Student: Which surface of the bacterial toxin ParE1/3/4 does this nanobody cover?

Tutor: A face formed by helices and a neighboring strand, mixing nonpolar and charged side chains. The structures and binding effects are all computed, so they may be mistaken.

Student: Here are the sequences, each numbered sequentially rather than by an antibody scheme.

Target: MSVRGKRVVLRREAVRSIDDAVDHYLQEAGAAVALKFVAALEEAWRHLRDFPSTGALRYGAELTIPGLRFWPLNKFPYLVFYIEREDEVDVLLVLHGSRDIPASLQADA

Starting binder: DVQLQASGGGSVQAGGSLRLSCVASQNISSFFLLGWYRQVPGSQRERVALILTDAISYAGSVEGRFTISRDNAKNSIYLQMNNLKPEDSAVYYCRARGSGDYWGQGTQVTVSS

Backbone model:
């Protein structure tokens, strides 16, 4: 396990959304797909740990959430929303790209 | 079927420390989510500390005071609880999730002021 870069920390809502997504894939597509979703999350954490400034800023200005970025999961239609902090990558939410992203972030932020 | 046995609870005065342990009947390296939740009677079970793959999640009320860790060789998950407060009193449940979702039966923590 690499510990280079900043530690990735998940807010309550991010954990809940990941749980829900895993439940969804287990129920609709089976364990193999659900485990691939988990692998995509792990890949995203490794990337953001080392390269937190590479996420897109599209929603930050619209929602007045300074520094808000997102990073798309590989091969899944989910976006990781996060803020880069001094010592950590603070993951706020993991949302399906079809969701109303502004509404979801305002409820949690 | 996976069984989780939580232990290490007890009574302590505010400011004290406790270390919770959770031993799994099977290899914990196969779970992507490992962690601790707590419940006060009449309330919903709430997240305390989780390891999700290699990301960490703490409830805001425990951050800086509690530390989650794991030991794959011993099939065990730990929660080190320092500077305990009366509001930390609850039944603490460990959780392990992979293709299945498993919970321990809980261990009581009571913090007196």
């Amino acid at each position: 396990m690499s510990v280079r870069g900043k530690r990735v920390v998940l807010r309550r809502e991010a954990v809940r959304s990941i749980d829900d997504a895993v439940d969804h894939y287990l129920q609709e597509a089976g364990a193999a797909v659900a485990l691939k979703f988990v692998a995509a999350l792990e890949e995203a954490w490794r990337h953001l740990r080392d390269f937190p400034s590479t996420g897109a800023l599209r929603y930050g200005a619209e929602l007045t959430i300074p520094g808000l970025r997102f990073w798309p999961l590989n091969k899944f239609p989910y976006l990781v929303f996060y803020i880069e902090r001094e010592d950590e990558v603070d993951v706020l939410l993991v949302l399906h790209g079809s969701r109303d992203i502004p509404a979801s972030l305002q409820a949690d932020a | 079927d996976v069984q989780l046995q939580a232990s290490g609870g007890g009574s302590v005065q505010a400011g004290g420390s406790l270390r919770l342990s959770c031993v799994a009947s099977q290899n914990i390296s196969s779970f992507f989510l490992l962690g601790w939740y707590r419940q006060v009677p009449g309330s919903q079970r709430e997240r305390v500390a989780l390891i999700l793959t290699d990301a960490i999640s703490y409830a805001g009320s425990v951050e800086g005071r509690f530390t989650i860790s794991r030991d794959n060789a011993k099939n065990s998950i730990y929660l080190q609880m320092n500077n305990l407060k009366p509001e930390d009193s609850a039944v603490y449940y460990c959780r392990a999730r992979g293709s299945g979702d498993y919970w321990g039966q809980g261990t009581q923590v009571t913090v007196s002021s």

Binder S99, in CDR3, only grazes target L26 and A31. Would the S99V variant lose its grip?

Tutor: No, its predicted grip tightens. Valine packs against target A31 and L35, a nonpolar patch that probably suits it better than serine's hydroxyl. This becomes the current lead.

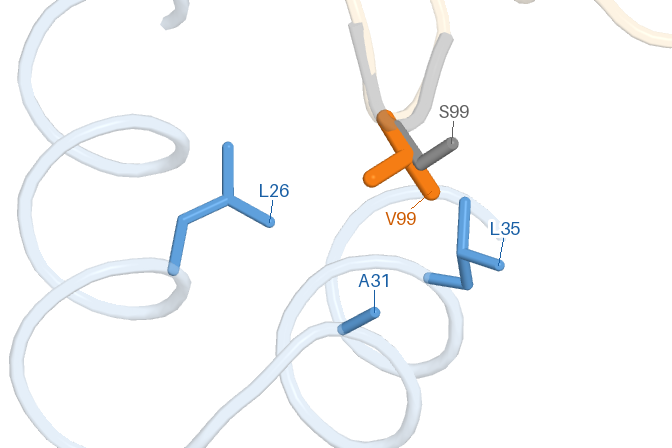
S99V beside target L26, A31 and L35, with the old side chain gray, the new one orange and target residues blue. Here and below, any dashes link polar atoms that lie close in one sampled model; a bond that most other predictions lack is treated as absent in the text.

Student: Binder T53, in CDR2, rests on target E42 and hydrogen-bonds to W45. After T53L, is binding more or less avid?

Tutor: More avid, the predictions say. Leucine contacts target V38, L41, E42 and W45, while binder L52 gains a backbone hydrogen bond to W45. Covering more nonpolar surface likely helps, and the edit is carried forward.

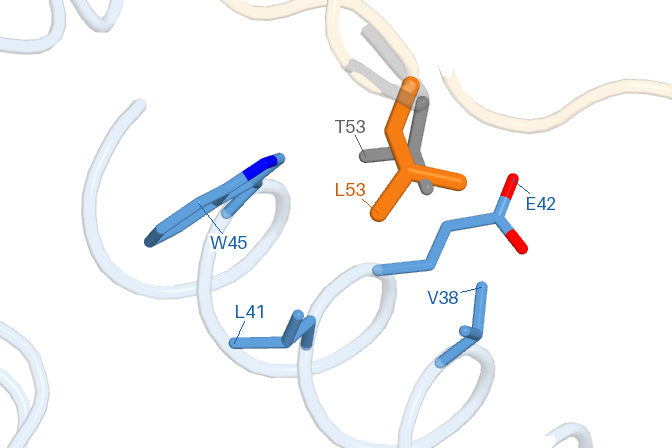
T53L with target V38, L41, E42 and W45.

Student: Binder V99 sits against target A31 and L35. What's the likely effect of V99I?

Tutor: Likely no real change. Isoleucine also reaches target L26, but valine apparently covers enough of the patch, and it stays.

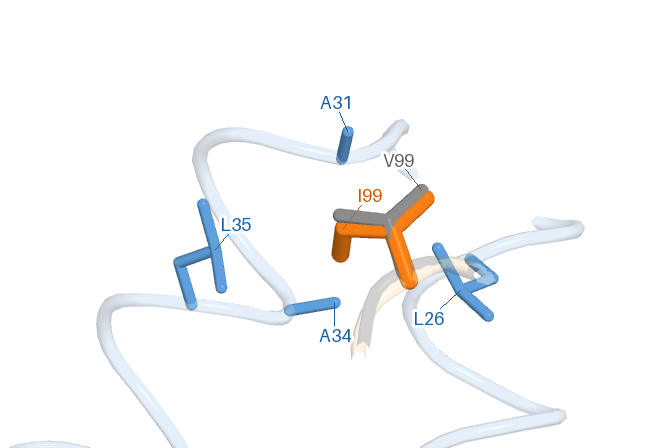
V99I with target L26, A31, A34 and L35.

Student: Binder L33, in CDR1, hardly meets target V15 and D19. Explain what L33H does.

Tutor: It is predicted to impair binding, so it is set aside. Histidine hydrogen-bonds to target D19, but here that may not repay the cost of shedding water from polar groups.

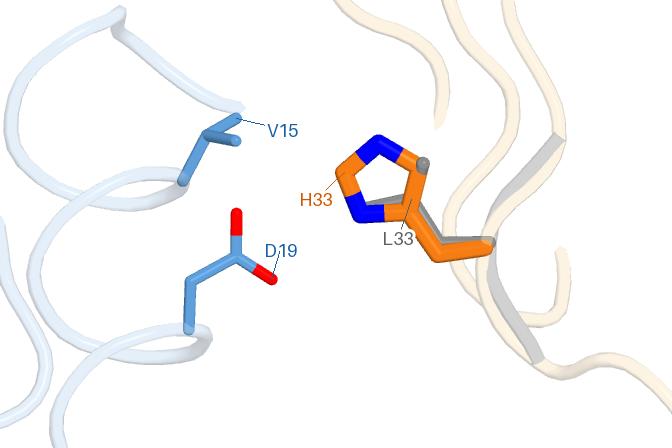
L33H with target V15 and D19.

Student: Binder L52 contacts target L10, I18 and W45; L53 covers V38, L41, E42 and W45; A55 meets V8, L10 and W45; and V99 meets A31 and L35. Should L52F + L53N + A55D + V99S keep, gain or lose binding?

Tutor: It is expected to lose a great deal, and no reliable bound structure emerges. Putting polar side chains at three nonpolar contacts is a plausible cause, though no single edit can be blamed.

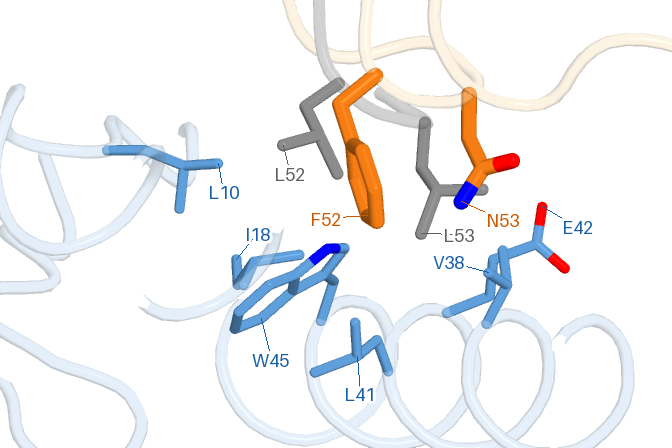
L52F + L53N with target L10, I18, V38, L41, E42 and W45.

Student: Binder I56, in CDR2, forms backbone hydrogen bonds with the backbone of target V8 and L10. What does I56F do to affinity?

Tutor: It leaves predicted affinity about the same. Those bonds persist, presumably because strand pairing depends little on this side chain. The current lead stands.

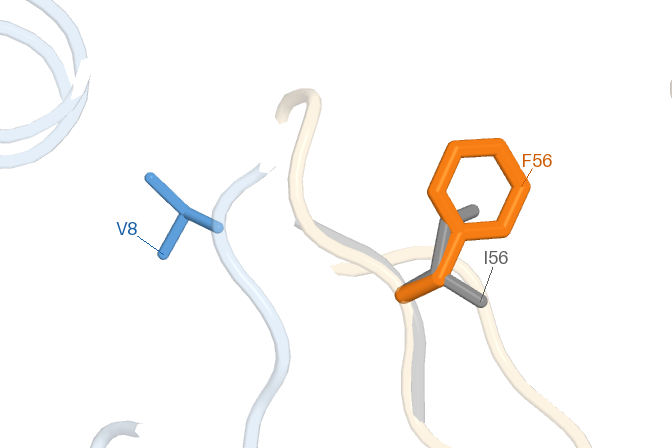
I56F beside target V8.

Student: Binder F32 lies on target V22 and V38, L33 skims V15 and D19, A55 meets V8, L10 and W45, and S57 touches L10 and hydrogen-bonds to its backbone. Would F32I + L33I + A55F + S57L loosen the grip?

Tutor: Yes, drastically in the prediction, which cannot place the binder with confidence. Crowding at binder position 55 or the loss of serine's hydroxyl could contribute, but the edits aren't separated.

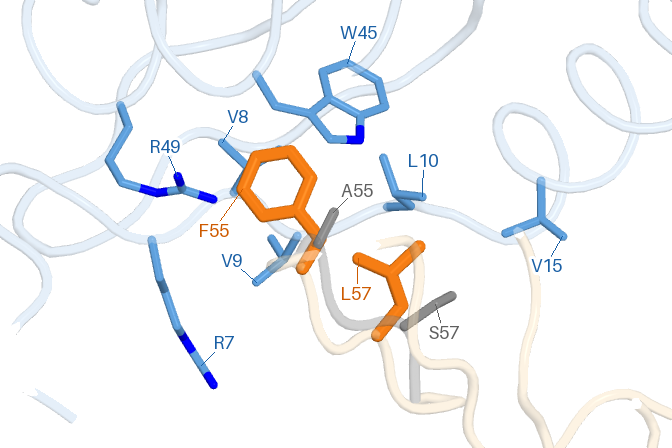
A55F + S57L, laid onto the earlier design's pose, with target R7, V8, V9, L10, V15, W45 and R49.

Student: With only F32R, replacing that CDR1 ring on target V22 and V38, is binding more or less avid?

Tutor: Far less avid, by prediction, with no convincing way to dock. The two valines probably need a nonpolar partner and cannot compensate a buried charge.

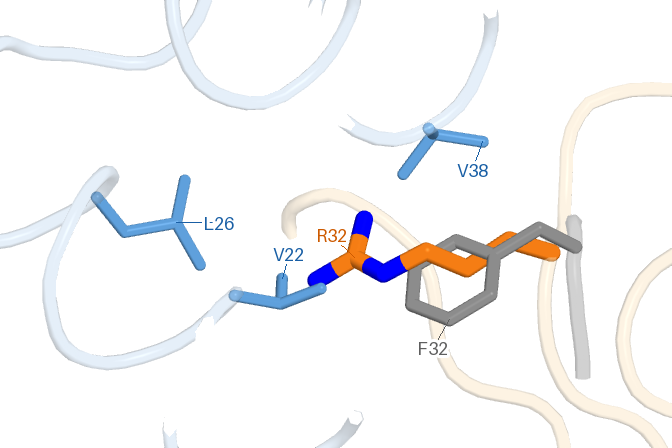
F32R with target V22, L26 and V38.

Student: Binder F32 covers those valines, L33 skims target V15 and D19, L52 contacts L10, I18 and W45, and D54 by now only brushes W45 and R49. What's the likely effect of F32Y + L33H + L52V + D54L?

Tutor: Likely a gain in binding, and all four edits enter the current lead. Binder Y32 keeps both valines, adds target I18 and hydrogen-bonds to D19, as does H33. Binder V52 gives up I18 but keeps L10 and the backbone bond to W45, while L54 packs against W45 and R46. Elsewhere, binder V99 reaches L26, R95 loses its salt bridge to D19, and R97 loses its bond to that residue's backbone.

Better nonpolar coverage may explain the gain, but no edit gets individual credit. L33H was unfavorable alone, so it either benefits from its new neighbors or is outweighed by them.

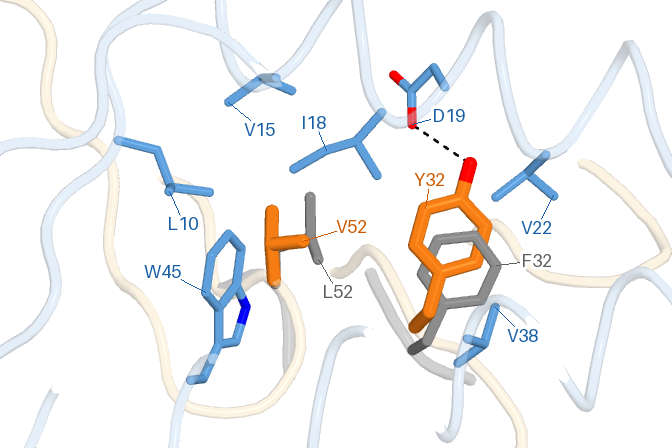
F32Y + L52V with target L10, V15, I18, D19, V22, V38 and W45.

Student: Binder H33 bonds to target D19, V52 contacts L10 and W45, A55 meets V8, L10 and W45, and V99 covers L26, A31 and L35. Explain what H33N + V52L + A55V + V99Y does.

Tutor: It severely impairs modelled binding, leaving the binder's placement uncertain. Three side chains grow, so crowding is possible, although leucine was accommodated at binder position 52 earlier.

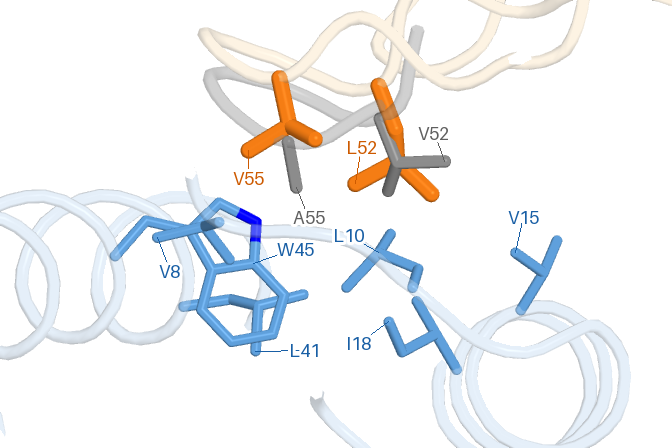
A55V + V52L with target V8, L10, V15, I18, L41 and W45.

Student: Binder H33 and V52 still have those contacts, I56 pairs with target V8 and L10, and S57 bonds to the L10 backbone. Should H33V + V52L + I56M + S57V keep, gain or lose binding?

Tutor: A heavy loss is expected, without a trustworthy complex. Valine cannot make the side-chain hydrogen bonds of histidine or serine, which may matter, but the cause is unresolved.

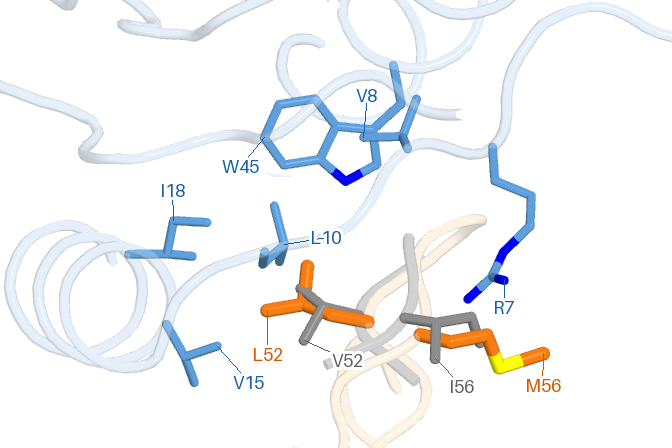
V52L + I56M with target R7, V8, L10, V15, I18 and W45.

Student: Binder Y58, in CDR2, scarcely touches target R7. What does Y58F do to affinity?

Tutor: Computed affinity hardly moves, and tyrosine stays. Phenylalanine is just as peripheral, suggesting the hydroxyl contributes little. Binder R47, in the framework, comes near the like charge of target R12 without evident cost.

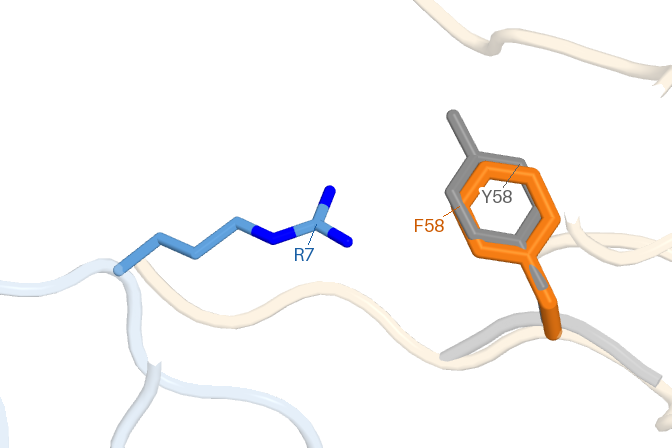
Y58F beside target R7.

Student: Consider binder H33 on target D19, V52 on L10 and W45, A55 on V8, L10 and W45, and V99 on L26, A31 and L35. Would H33L + V52F + A55N + V99T lose grip?

Tutor: Yes, the predicted grip loosens sharply. Binder F52 packs against target L10, I18 and W45, and R95 regains its salt bridge to D19. However, L33 cannot bond to D19, N55 retains only V8, and T99 drops A31. Binder Y32 also loses I18, and L54 loses W45. Together, these losses probably outweigh the gains.

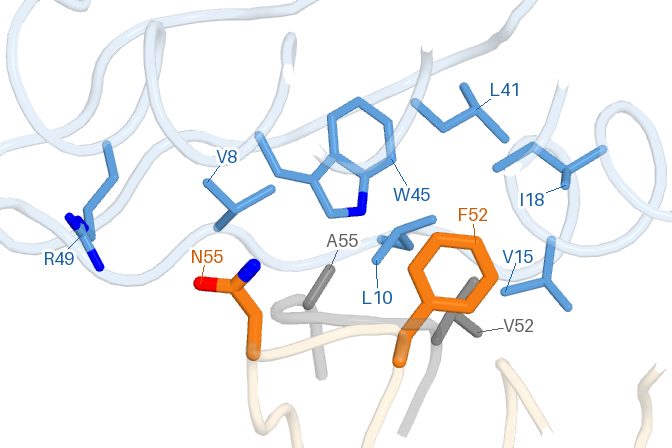
V52F + A55N with target V8, L10, V15, I18, L41, W45 and R49.

Student: Binder I56 still pairs with the backbone of target V8 and L10. After I56Y, is binding more or less avid?

Tutor: Apparently neither, according to the predictions. Tyrosine keeps the pairing and adds contact with target R7, yet the backbone again seems to be what counts. Isoleucine stays.

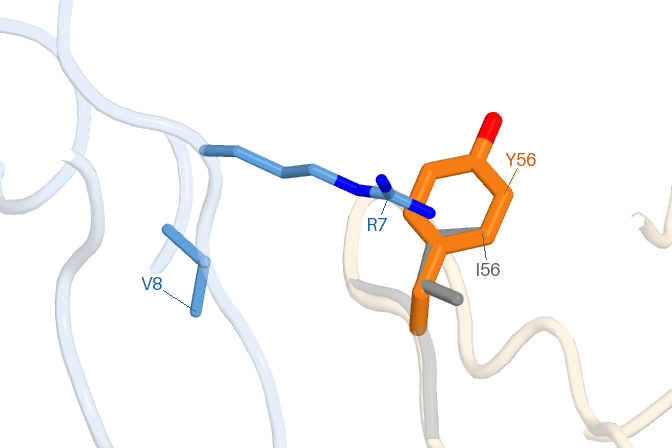
I56Y with target R7 and V8.

Student: Binder A55, in CDR2, nestles against target V8, L10 and W45. What's the likely effect of A55N alone?

Tutor: Likely a large loss in binding. Asparagine keeps only V8, and binder V52 and L54 lose, respectively, their bond to and packing on W45. A larger, polar group seems to unseat the loop from a tight nonpolar niche. This edit could be enough to explain the earlier combination containing it.

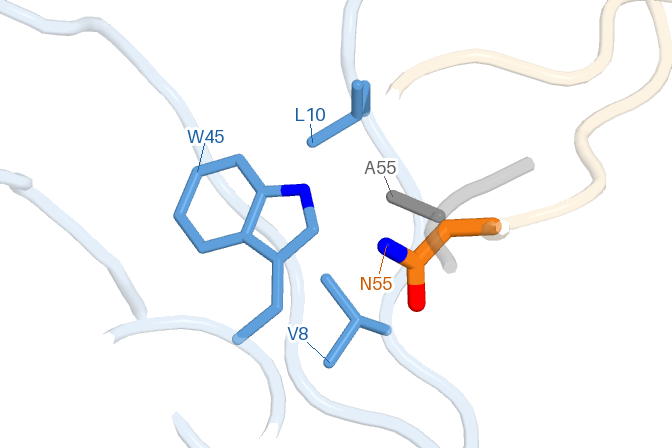
A55N with target V8, L10 and W45.

Student: Binder R97, in CDR3, lies against target D19 and forms salt bridges with D19 and D23. Explain what R97V does.

Tutor: It greatly impairs predicted binding, and no dependable pose is found. Short, uncharged valine presumably leaves those aspartates without a positive partner.

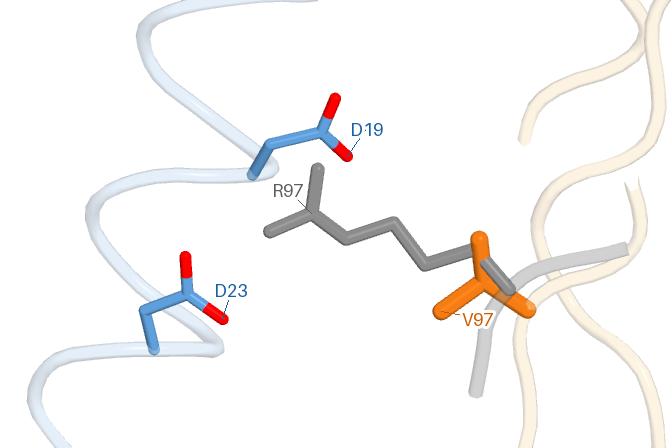
R97V, laid onto the earlier design's pose, with target D19 and D23.

Student: Binder V52 packs against target L10, and its backbone bonds to W45. Should V52P keep, gain or lose binding?

Tutor: It is expected to lose much of it. Proline makes only glancing contact with L10 and W45, and the hydrogen bond is gone. Its ring restricts the backbone and may distort CDR2.

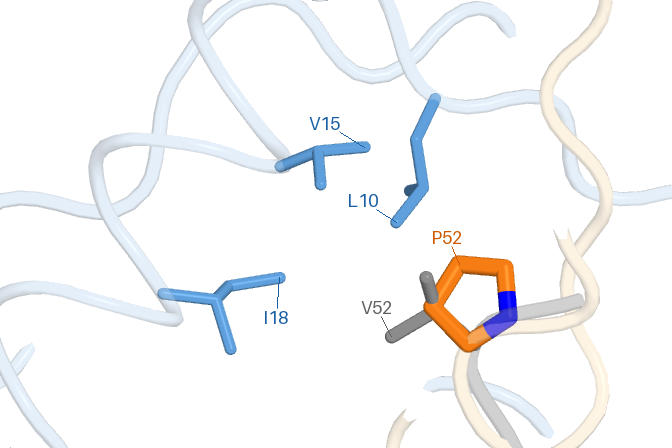
V52P with target L10, V15 and I18.

Student: Which design comes out best overall?

Tutor: The current lead, carrying F32Y + L33H + L52V + T53L + D54L + S99V. It is predicted to bind far better than the start, with a confidently modelled interface.

Final binder: DVQLQASGGGSVQAGGSLRLSCVASQNISSFYHLGWYRQVPGSQRERVALIVLLAISYAGSVEGRFTISRDNAKNSIYLQMNNLKPEDSAVYYCRARGVGDYWGQGTQVTVSS

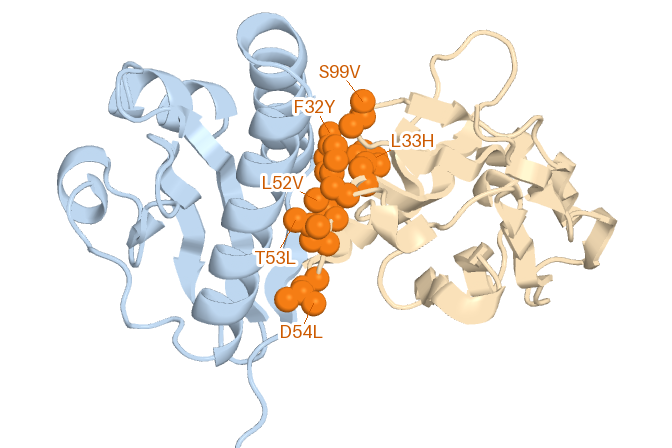
The whole final complex, with the target pale blue, the binder pale orange and side chains that differ from the start as orange spheres.

Student: So what does this target want from a binder?

Tutor: The predictions favor nonpolar packing supported by well-placed polar contacts. On the binder, they favor an aromatic ring at 32 over target V22 and V38, leucine at 53 against V38, L41 and W45, and valine or isoleucine at 99 by A31 and L35. They also favor small alanine at 55, valine or leucine at 52 against target L10, and arginine at 97 facing D19 and D23.

Binder position 56 pairs with the target strand through its backbone and tolerates aromatic replacements, while 58 accepts tyrosine or phenylalanine. Support for binder H33, L54 and S57 comes only from combined edits. The predictions argue against arginine at 32, proline at 52, a larger polar side chain at 55 and giving up the arginine at 97.